Side-chain swaps in a minibinder against a THD domain-containing protein

The target was a THD domain-containing protein from Euteleostomi.

Target sequence: GMRNRRRKREPERSTHKQSFLHLVAKRNTPLIQQAGSSTVIPLSVAIKHGQALSEKENRILVHEDGYYMVFGQIMYFNTGNPMGHIIQRRKFNVVGSESREVALFRCVQSMPKAQASNSCYTAGFIKLDQGDELELLIPDRPYADVSVNEDSTFFGALQLL

Starting binder sequence: MSEEAKELLDELDDIPEEIKNDDDVEVEPGALKQFMKSIRRALKIFLKQGNDKLVKIILKSLQ

In silico complex, binder last:
Amino acid sequence: GMRNRRRKREPERSTHKQSFLHLVAKRNTPLIQQAGSSTVIPLSVAIKHGQALSEKENRILVHEDGYYMVFGQIMYFNTGNPMGHIIQRRKFNVVGSESREVALFRCVQSMPKAQASNSCYTAGFIKLDQGDELELLIPDRPYADVSVNEDSTFFGALQLL
Amino acid sequence: MSEEAKELLDELDDIPEEIKNDDDVEVEPGALKQFMKSIRRALKIFLKQGNDKLVKIILKSLQ
């Protein structure tokens, strides 16, 4: 009946719902090696709220145009070299000769010789379009040694008003 | 940190209960605490950069 028009989509018309997503590293799961020597961390959903953000294939999928805060942290075990990662946008719509992949935020951290591990956290503010995807990448490190503890390695986003 | 910045960060302490009570939230135990810690860290970064406007927008987005 018409009362059923108040179905689940009514949350879009109710009081404002904060859309946010928090992904955490999966335990006991091998890192994913991508073409071009990038490493991707297997992730699982720890929190999901609202309709604007979801997890797809270790990426954050954006369902609504708007502004977002995005953040990521990776903890690395010692390699003696500076370590880092990027948060990358994969554009749904590509215009002209622009690149589909755009690095949004970059994190670089030193690895002091006396330290077995260190972490690198970054957060930023960005406008995104429906269909865009976000990914957390370790560029140019095909065998990075990272902590898969949930408190150490995570990736998330929050839809802004 | 200025007194205004401290007041903005304190507003974050009032938000977790509202989120916790929402039907659509929750996948893993303890995950809300982790999420809020990450938000607080982001707010501190933005405040150090002088971006109080962004901090206010983030706080409103969580309410």

All structures and binding effects described here were computed, and only experiments could confirm them.

1. The first candidate, Leu32Val/Gln34Met in the binder's second helix, was expected to enhance affinity. Val32 only grazed the target's Ile47, against which leucine had packed. Met34 gave up glutamine's hydrogen bond to target Asp151 but lay against both Glu150 and Asp151. Broader packing may have outweighed the polar bond, although neither swap was tested alone. This candidate became the running best.

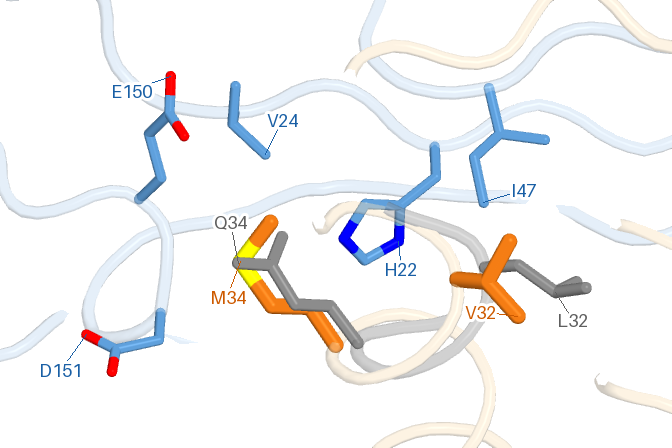
Leu32Val/Gln34Met near target Ile47, Glu150 and Asp151, with old side chains in gray, new ones in orange and target residues in blue. Only one of the repeated predictions is pictured each time, with dashes for its possible hydrogen bonds; some don't hold up in repeat predictions, and the text doesn't count them.

2. Arg41Lys, in the second helix, left predicted affinity about the same. Lysine, also long and positively charged, preserved both the hydrogen bond to target Gln73 and the packing against target Tyr121. The running best kept arginine.

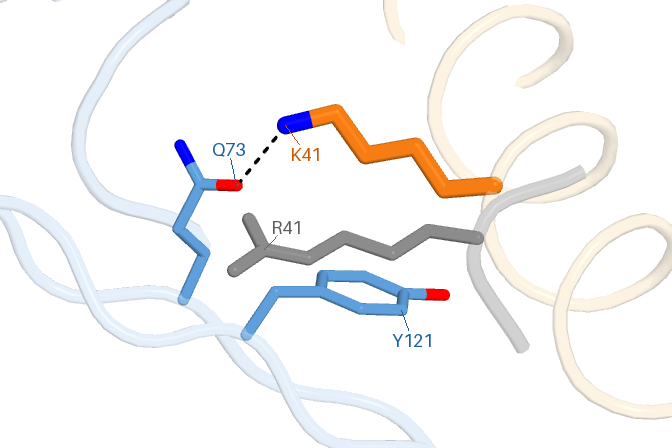
Arg41Lys with target Gln73 and Tyr121.

3. With Phe35Leu, predicted affinity was much lower. This second-helix phenylalanine had nestled among the target's Phe20, His22, Ile47 and Phe71, and leucine no longer reached His22. A smaller, branched side chain probably filled this largely aromatic site less well than a flat ring.

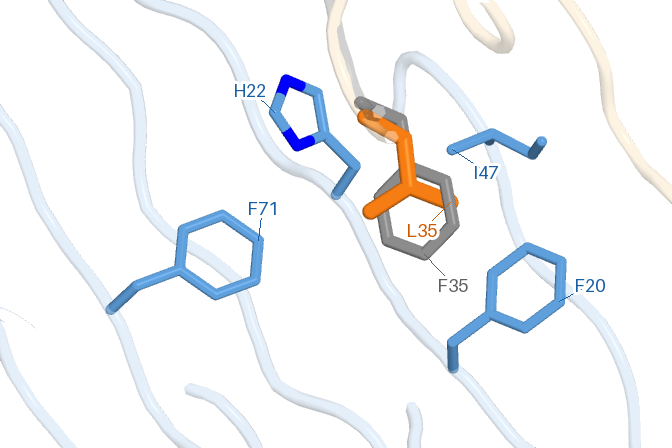
Phe35Leu among target Phe20, His22, Ile47 and Phe71.

4. Val27Ala, in the loop before the second helix, brought a predicted gain. Both side chains merely brushed the target's Ala46 and Ile47, so the contacts did not explain the difference. Ala27 joined Val32 and Met34 in the running best.

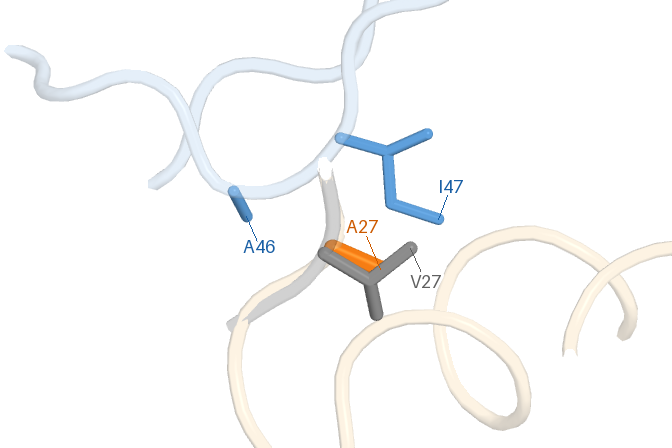
Val27Ala beside target Ala46 and Ile47.

5. Leu62Tyr/Gln63Asp, at the binder's C-terminus, produced a large predicted loss. Leu62 had rested against the target's Phe20 and Leu158, whereas tyrosine retained only Leu158; residue 63 made little contact in either form. Binder Ser61 also lost its backbone hydrogen bond with target Gln18, suggesting that the end of the third helix had been unsettled.

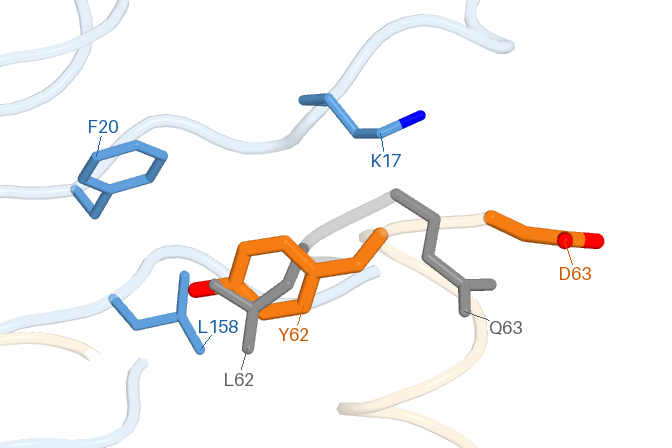
Leu62Tyr/Gln63Asp near target Lys17, Phe20 and Leu158.

6. Phe46Ala/Asn51Leu was expected to reduce affinity sharply. Phe46, in the second helix, had covered the target's Met69, Ala123 and Gly124, a patch whose small residues leave room for a ring. Alanine touched only target Phe125, as did Leu51 from the following loop, where asparagine had made no lasting contact. These additions apparently could not make up for the uncovered patch.

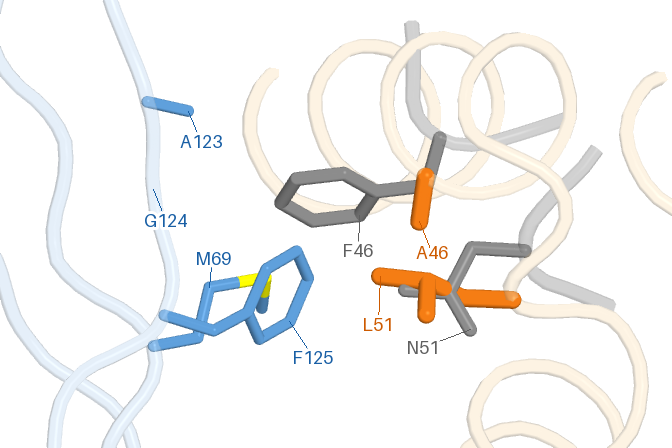
Phe46Ala/Asn51Leu with target Met69, Ala123, Gly124 and Phe125.

7. Predicted affinity was lower for Asp24Asn/Phe35Leu. Loop residue 24 stayed at the fringe of the target's Lys48 and His49, while Leu35 again missed one of phenylalanine's four partners, this time target Phe71. The loss was milder than with Phe35Leu alone, but the contacts at residue 24 did not show why.

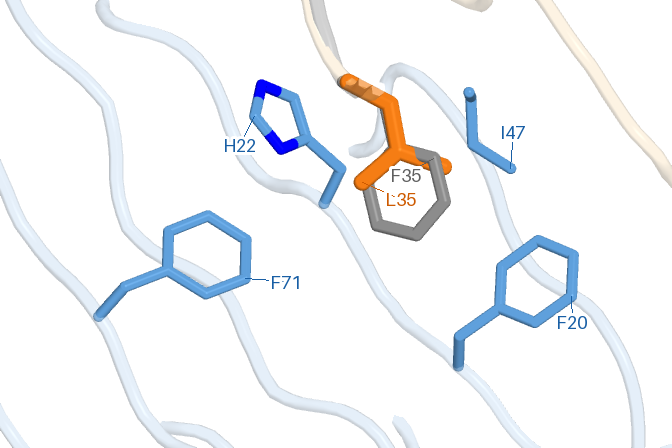
Phe35Leu with target Phe20, His22, Ile47 and Phe71.

8. Ser38Ile, in the second helix, gave a predicted loss. Serine had packed against the target's Phe71 and Phe154 and formed two hydrogen bonds to its Tyr121, one from the backbone and one from the hydroxyl. Isoleucine added packing against target His22 and Tyr121 but could keep only the backbone bond, and binder Ile19 parted from target Phe20. Even among aromatic neighbours, a small polar group seemed to fit better than nonpolar bulk.

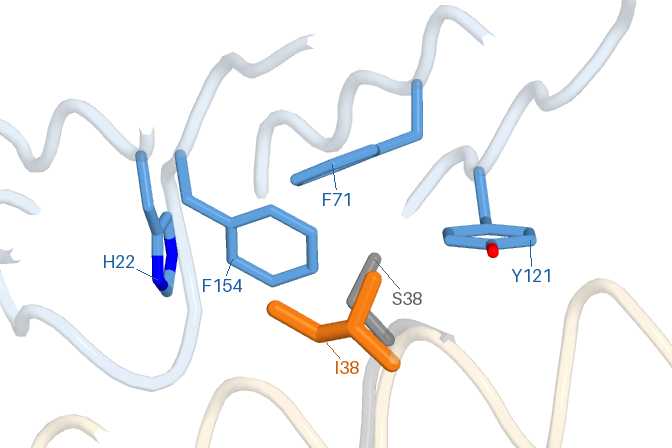
Ser38Ile among target His22, Phe71, Tyr121 and Phe154.

9. For Glu28Phe/Ser61Tyr, predicted affinity was far lower. In the loop, Phe28 preserved the backbone bond with target Ala46 and added packing against target Val24. In the third helix, Ser61 had hydrogen-bonded to the backbones of the target's Gln18 and Leu161; tyrosine retained a bond to Gln18 but lost the one to Leu161, along with packing against target Leu158. The ring may have been too large here, though the two swaps were not separated.

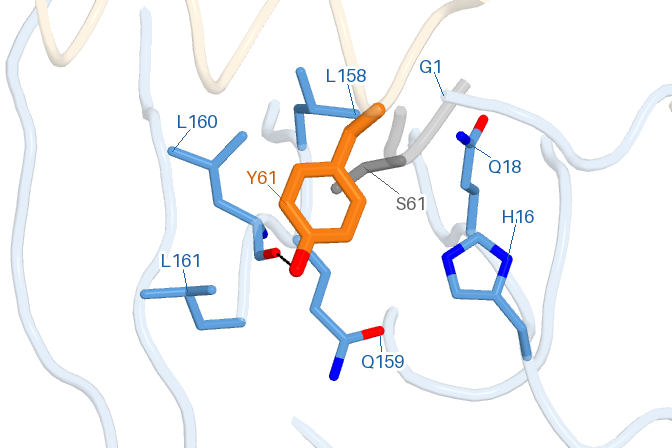
Ser61Tyr with target Gln18, Leu158, Leu160 and Leu161.

10. Ala31Gly/Ser38Ala, both in the second helix, was expected to reduce affinity greatly. Without alanine's methyl group, residue 31 hardly reached the target's Ala46 and Ile47, and glycine also tends to destabilize helices. Ala38 still packed against target Phe71 and Phe154 but, like isoleucine, lacked a hydroxyl to bond with target Tyr121. Either swap could have contributed.

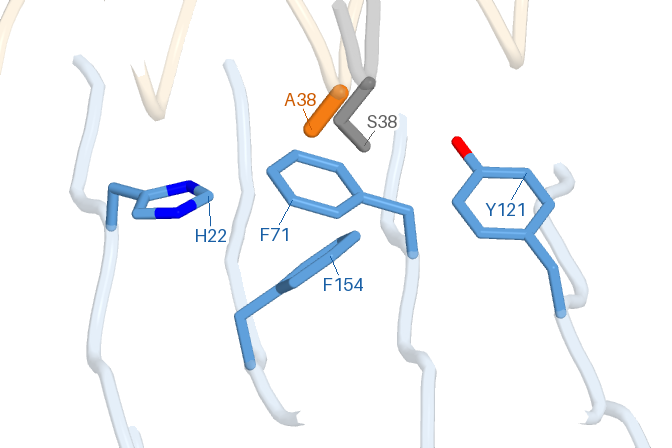
Ser38Ala with target His22, Phe71, Tyr121 and Phe154.

11. Ile58Val made no appreciable difference to predicted affinity. This third-helix residue exchanged packing against target Leu158 for packing against target Met69, so one nonpolar contact plausibly stood in for another. Isoleucine remained in the running best.

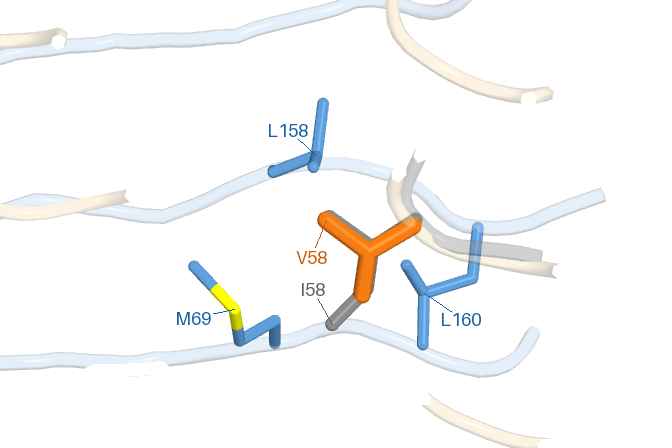
Ile58Val near target Met69, Leu158 and Leu160.

12. A large predicted loss followed Leu62Tyr/Gln63Tyr. This time Tyr62 kept leucine's partners, the target's Phe20 and Leu158, touched its Gln18 and hydrogen-bonded to the backbones of its Ser19 and Gln159. Tyr63 found no stable partner. As in candidate 5, however, binder Ser61 lost its backbone bond with target Gln18 and binder Lys60 left target Leu161. Tyrosine's new contacts may have come at its neighbours' expense.

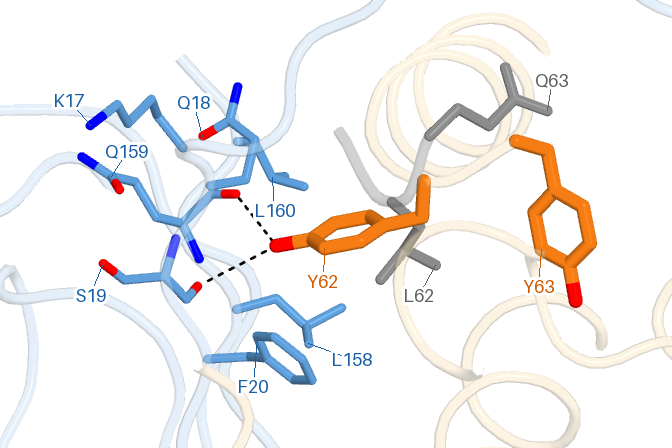
Leu62Tyr/Gln63Tyr near target Gln18, Ser19, Phe20, Leu158 and Gln159.

13. Predicted affinity was much lower with Ile19Glu, in the first helix. Isoleucine had packed against target Phe20, whereas glutamate made no persistent contact, and binder Val25 lost touch with the same ring. A charged carboxylate was probably a poor fit for the nonpolar cluster around it.

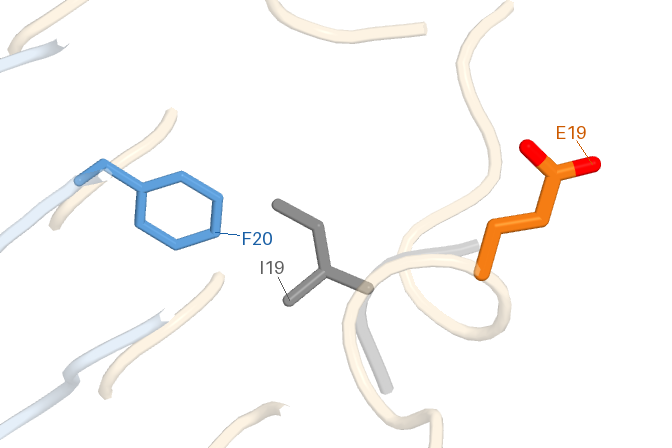
Ile19Glu beside target Phe20.

14. Arg41Phe/Phe46Trp was expected to reduce affinity substantially. Phe41 still lay against target Tyr121 but could not hydrogen-bond to target Gln73. Trp46 covered the same target residues as phenylalanine had, Met69, Ala123 and Gly124, yet binder Ala42 lost its contact with Met69 and binder Ser38 lost a bond to Tyr121. The larger ring may have nudged the second helix, although this pair could not establish that.

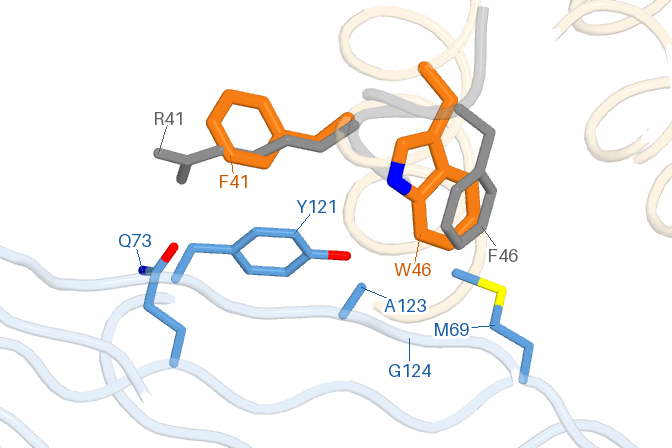
Arg41Phe/Phe46Trp with target Met69, Gln73, Tyr121, Ala123 and Gly124.

15. Phe35Ala caused a steep predicted loss. Alanine stayed in touch with the target's Phe20 and His22 but fell short of its Ile47 and Phe71. The binder's Ile19 and Val25 also came away from Phe20, which suggested that the ring at position 35 supported the surrounding packing as well.

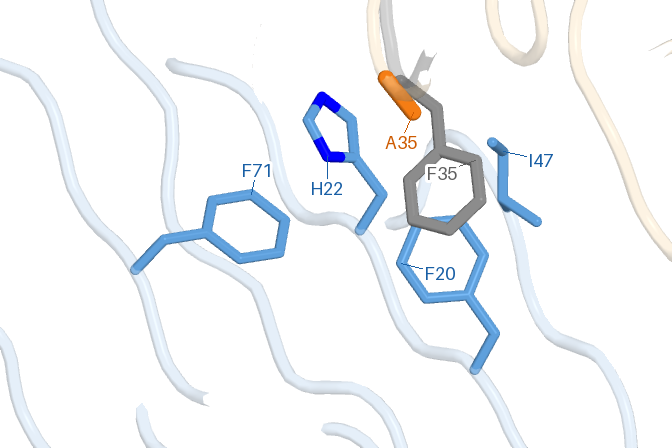
Phe35Ala among target Phe20, His22, Ile47 and Phe71.

16. Predicted affinity was essentially unchanged by Arg41Tyr/Asn51Met, and the running best stood. Tyr41 packed against target Tyr121 without arginine's bond to target Gln73, while Met51 only skimmed target Phe125. The Gln73 bond therefore looked dispensable, which pointed toward Trp46 as the likelier cause of the predicted loss in candidate 14.

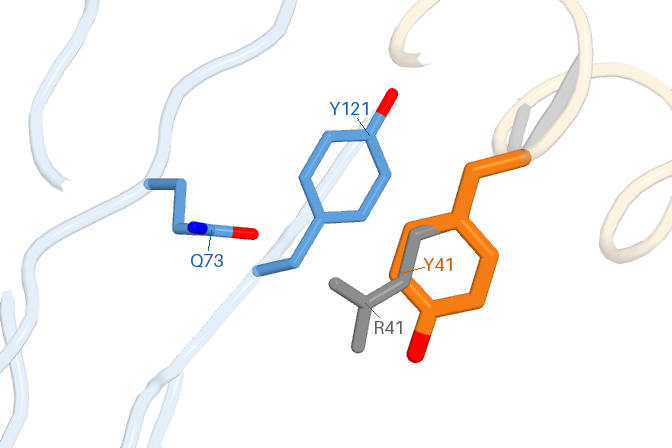
Arg41Tyr with target Gln73 and Tyr121.

17. Val25Leu/Phe35Met showed a large predicted loss. In the loop, Leu25 kept valine's contacts with the target's Phe20 and His49, but Met35 failed to reach target Phe71. A new salt bridge between binder Asp24 and target Lys17 did not compensate. Although the swaps came together, the result agreed with the other replacements of Phe35, none of which retained all four of its partners.

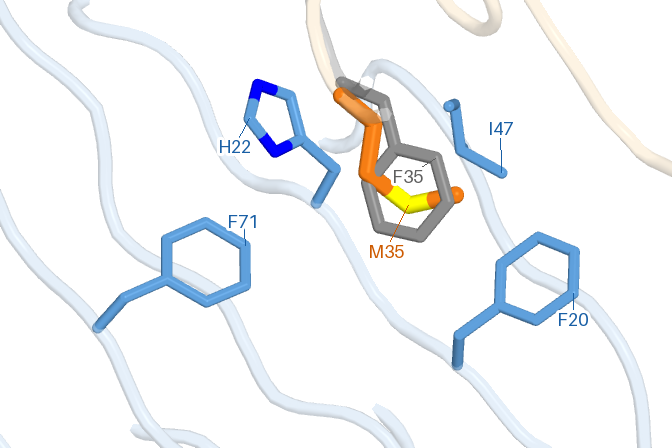
Phe35Met with target Phe20, His22, Ile47 and Phe71.

18. With Glu26Ala/Ala27Lys, predicted affinity was far lower. The binder's loop had paired with a target strand through backbone hydrogen bonds, Glu26 to target Lys48 and Glu28 to target Ala46. These bonds passed to binder Val25 and Lys27, respectively, with Lys27 also packing against target Val45 and Ala46. The loop appeared to have slipped by one residue, and binder Glu28 ended up near target Glu150, where the like charges could repel.

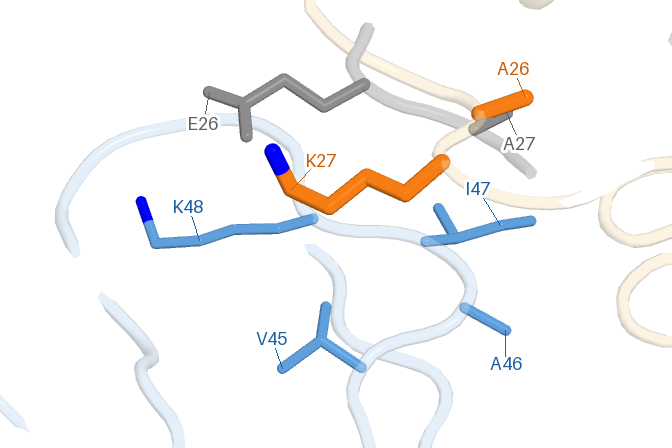
Glu26Ala/Ala27Lys along target Val45, Ala46, Ile47 and Lys48.

The best design overall was candidate 4, carrying Val27Ala/Leu32Val/Gln34Met. Its predicted affinity was much higher than that of the starting binder, and its interface was modelled with confidence.

Final binder sequence: MSEEAKELLDELDDIPEEIKNDDDVEAEPGAVKMFMKSIRRALKIFLKQGNDKLVKIILKSLQ

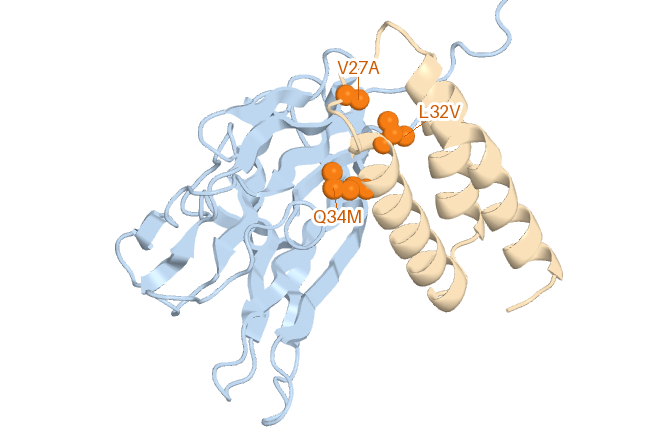
The final complex, with the target in pale blue, the binder in pale orange and the side chains that differ from the start as orange spheres.

Against this target, the predictions favored a close-fitting nonpolar interface built around the binder's second helix. They favored phenylalanine at 35, among the target's Phe20, His22, Ile47 and Phe71, and a nonpolar residue such as isoleucine at 19, against target Phe20. Position 38 did best with serine, small and able to bond with target Tyr121. Paired swaps gave less direct support to phenylalanine at 46 over the target's Met69, Ala123 and Gly124, to alanine at 31, and to serine at 61 and leucine at 62 near target Leu158. The preferred loop had alanine at 27 and backbone bonds from residues 26 and 28 to the target strand, while Val32 and Met34 were favored as a pair. Positions 41 and 58 tolerated some variation.

The predictions argued against smaller or nonaromatic residues at 35, negative charge at 19 and loss of the hydroxyl at 38. More tentatively, they disfavored alanine or tryptophan at 46, tyrosine at 61 or 62, and swaps that shifted the loop along the target strand.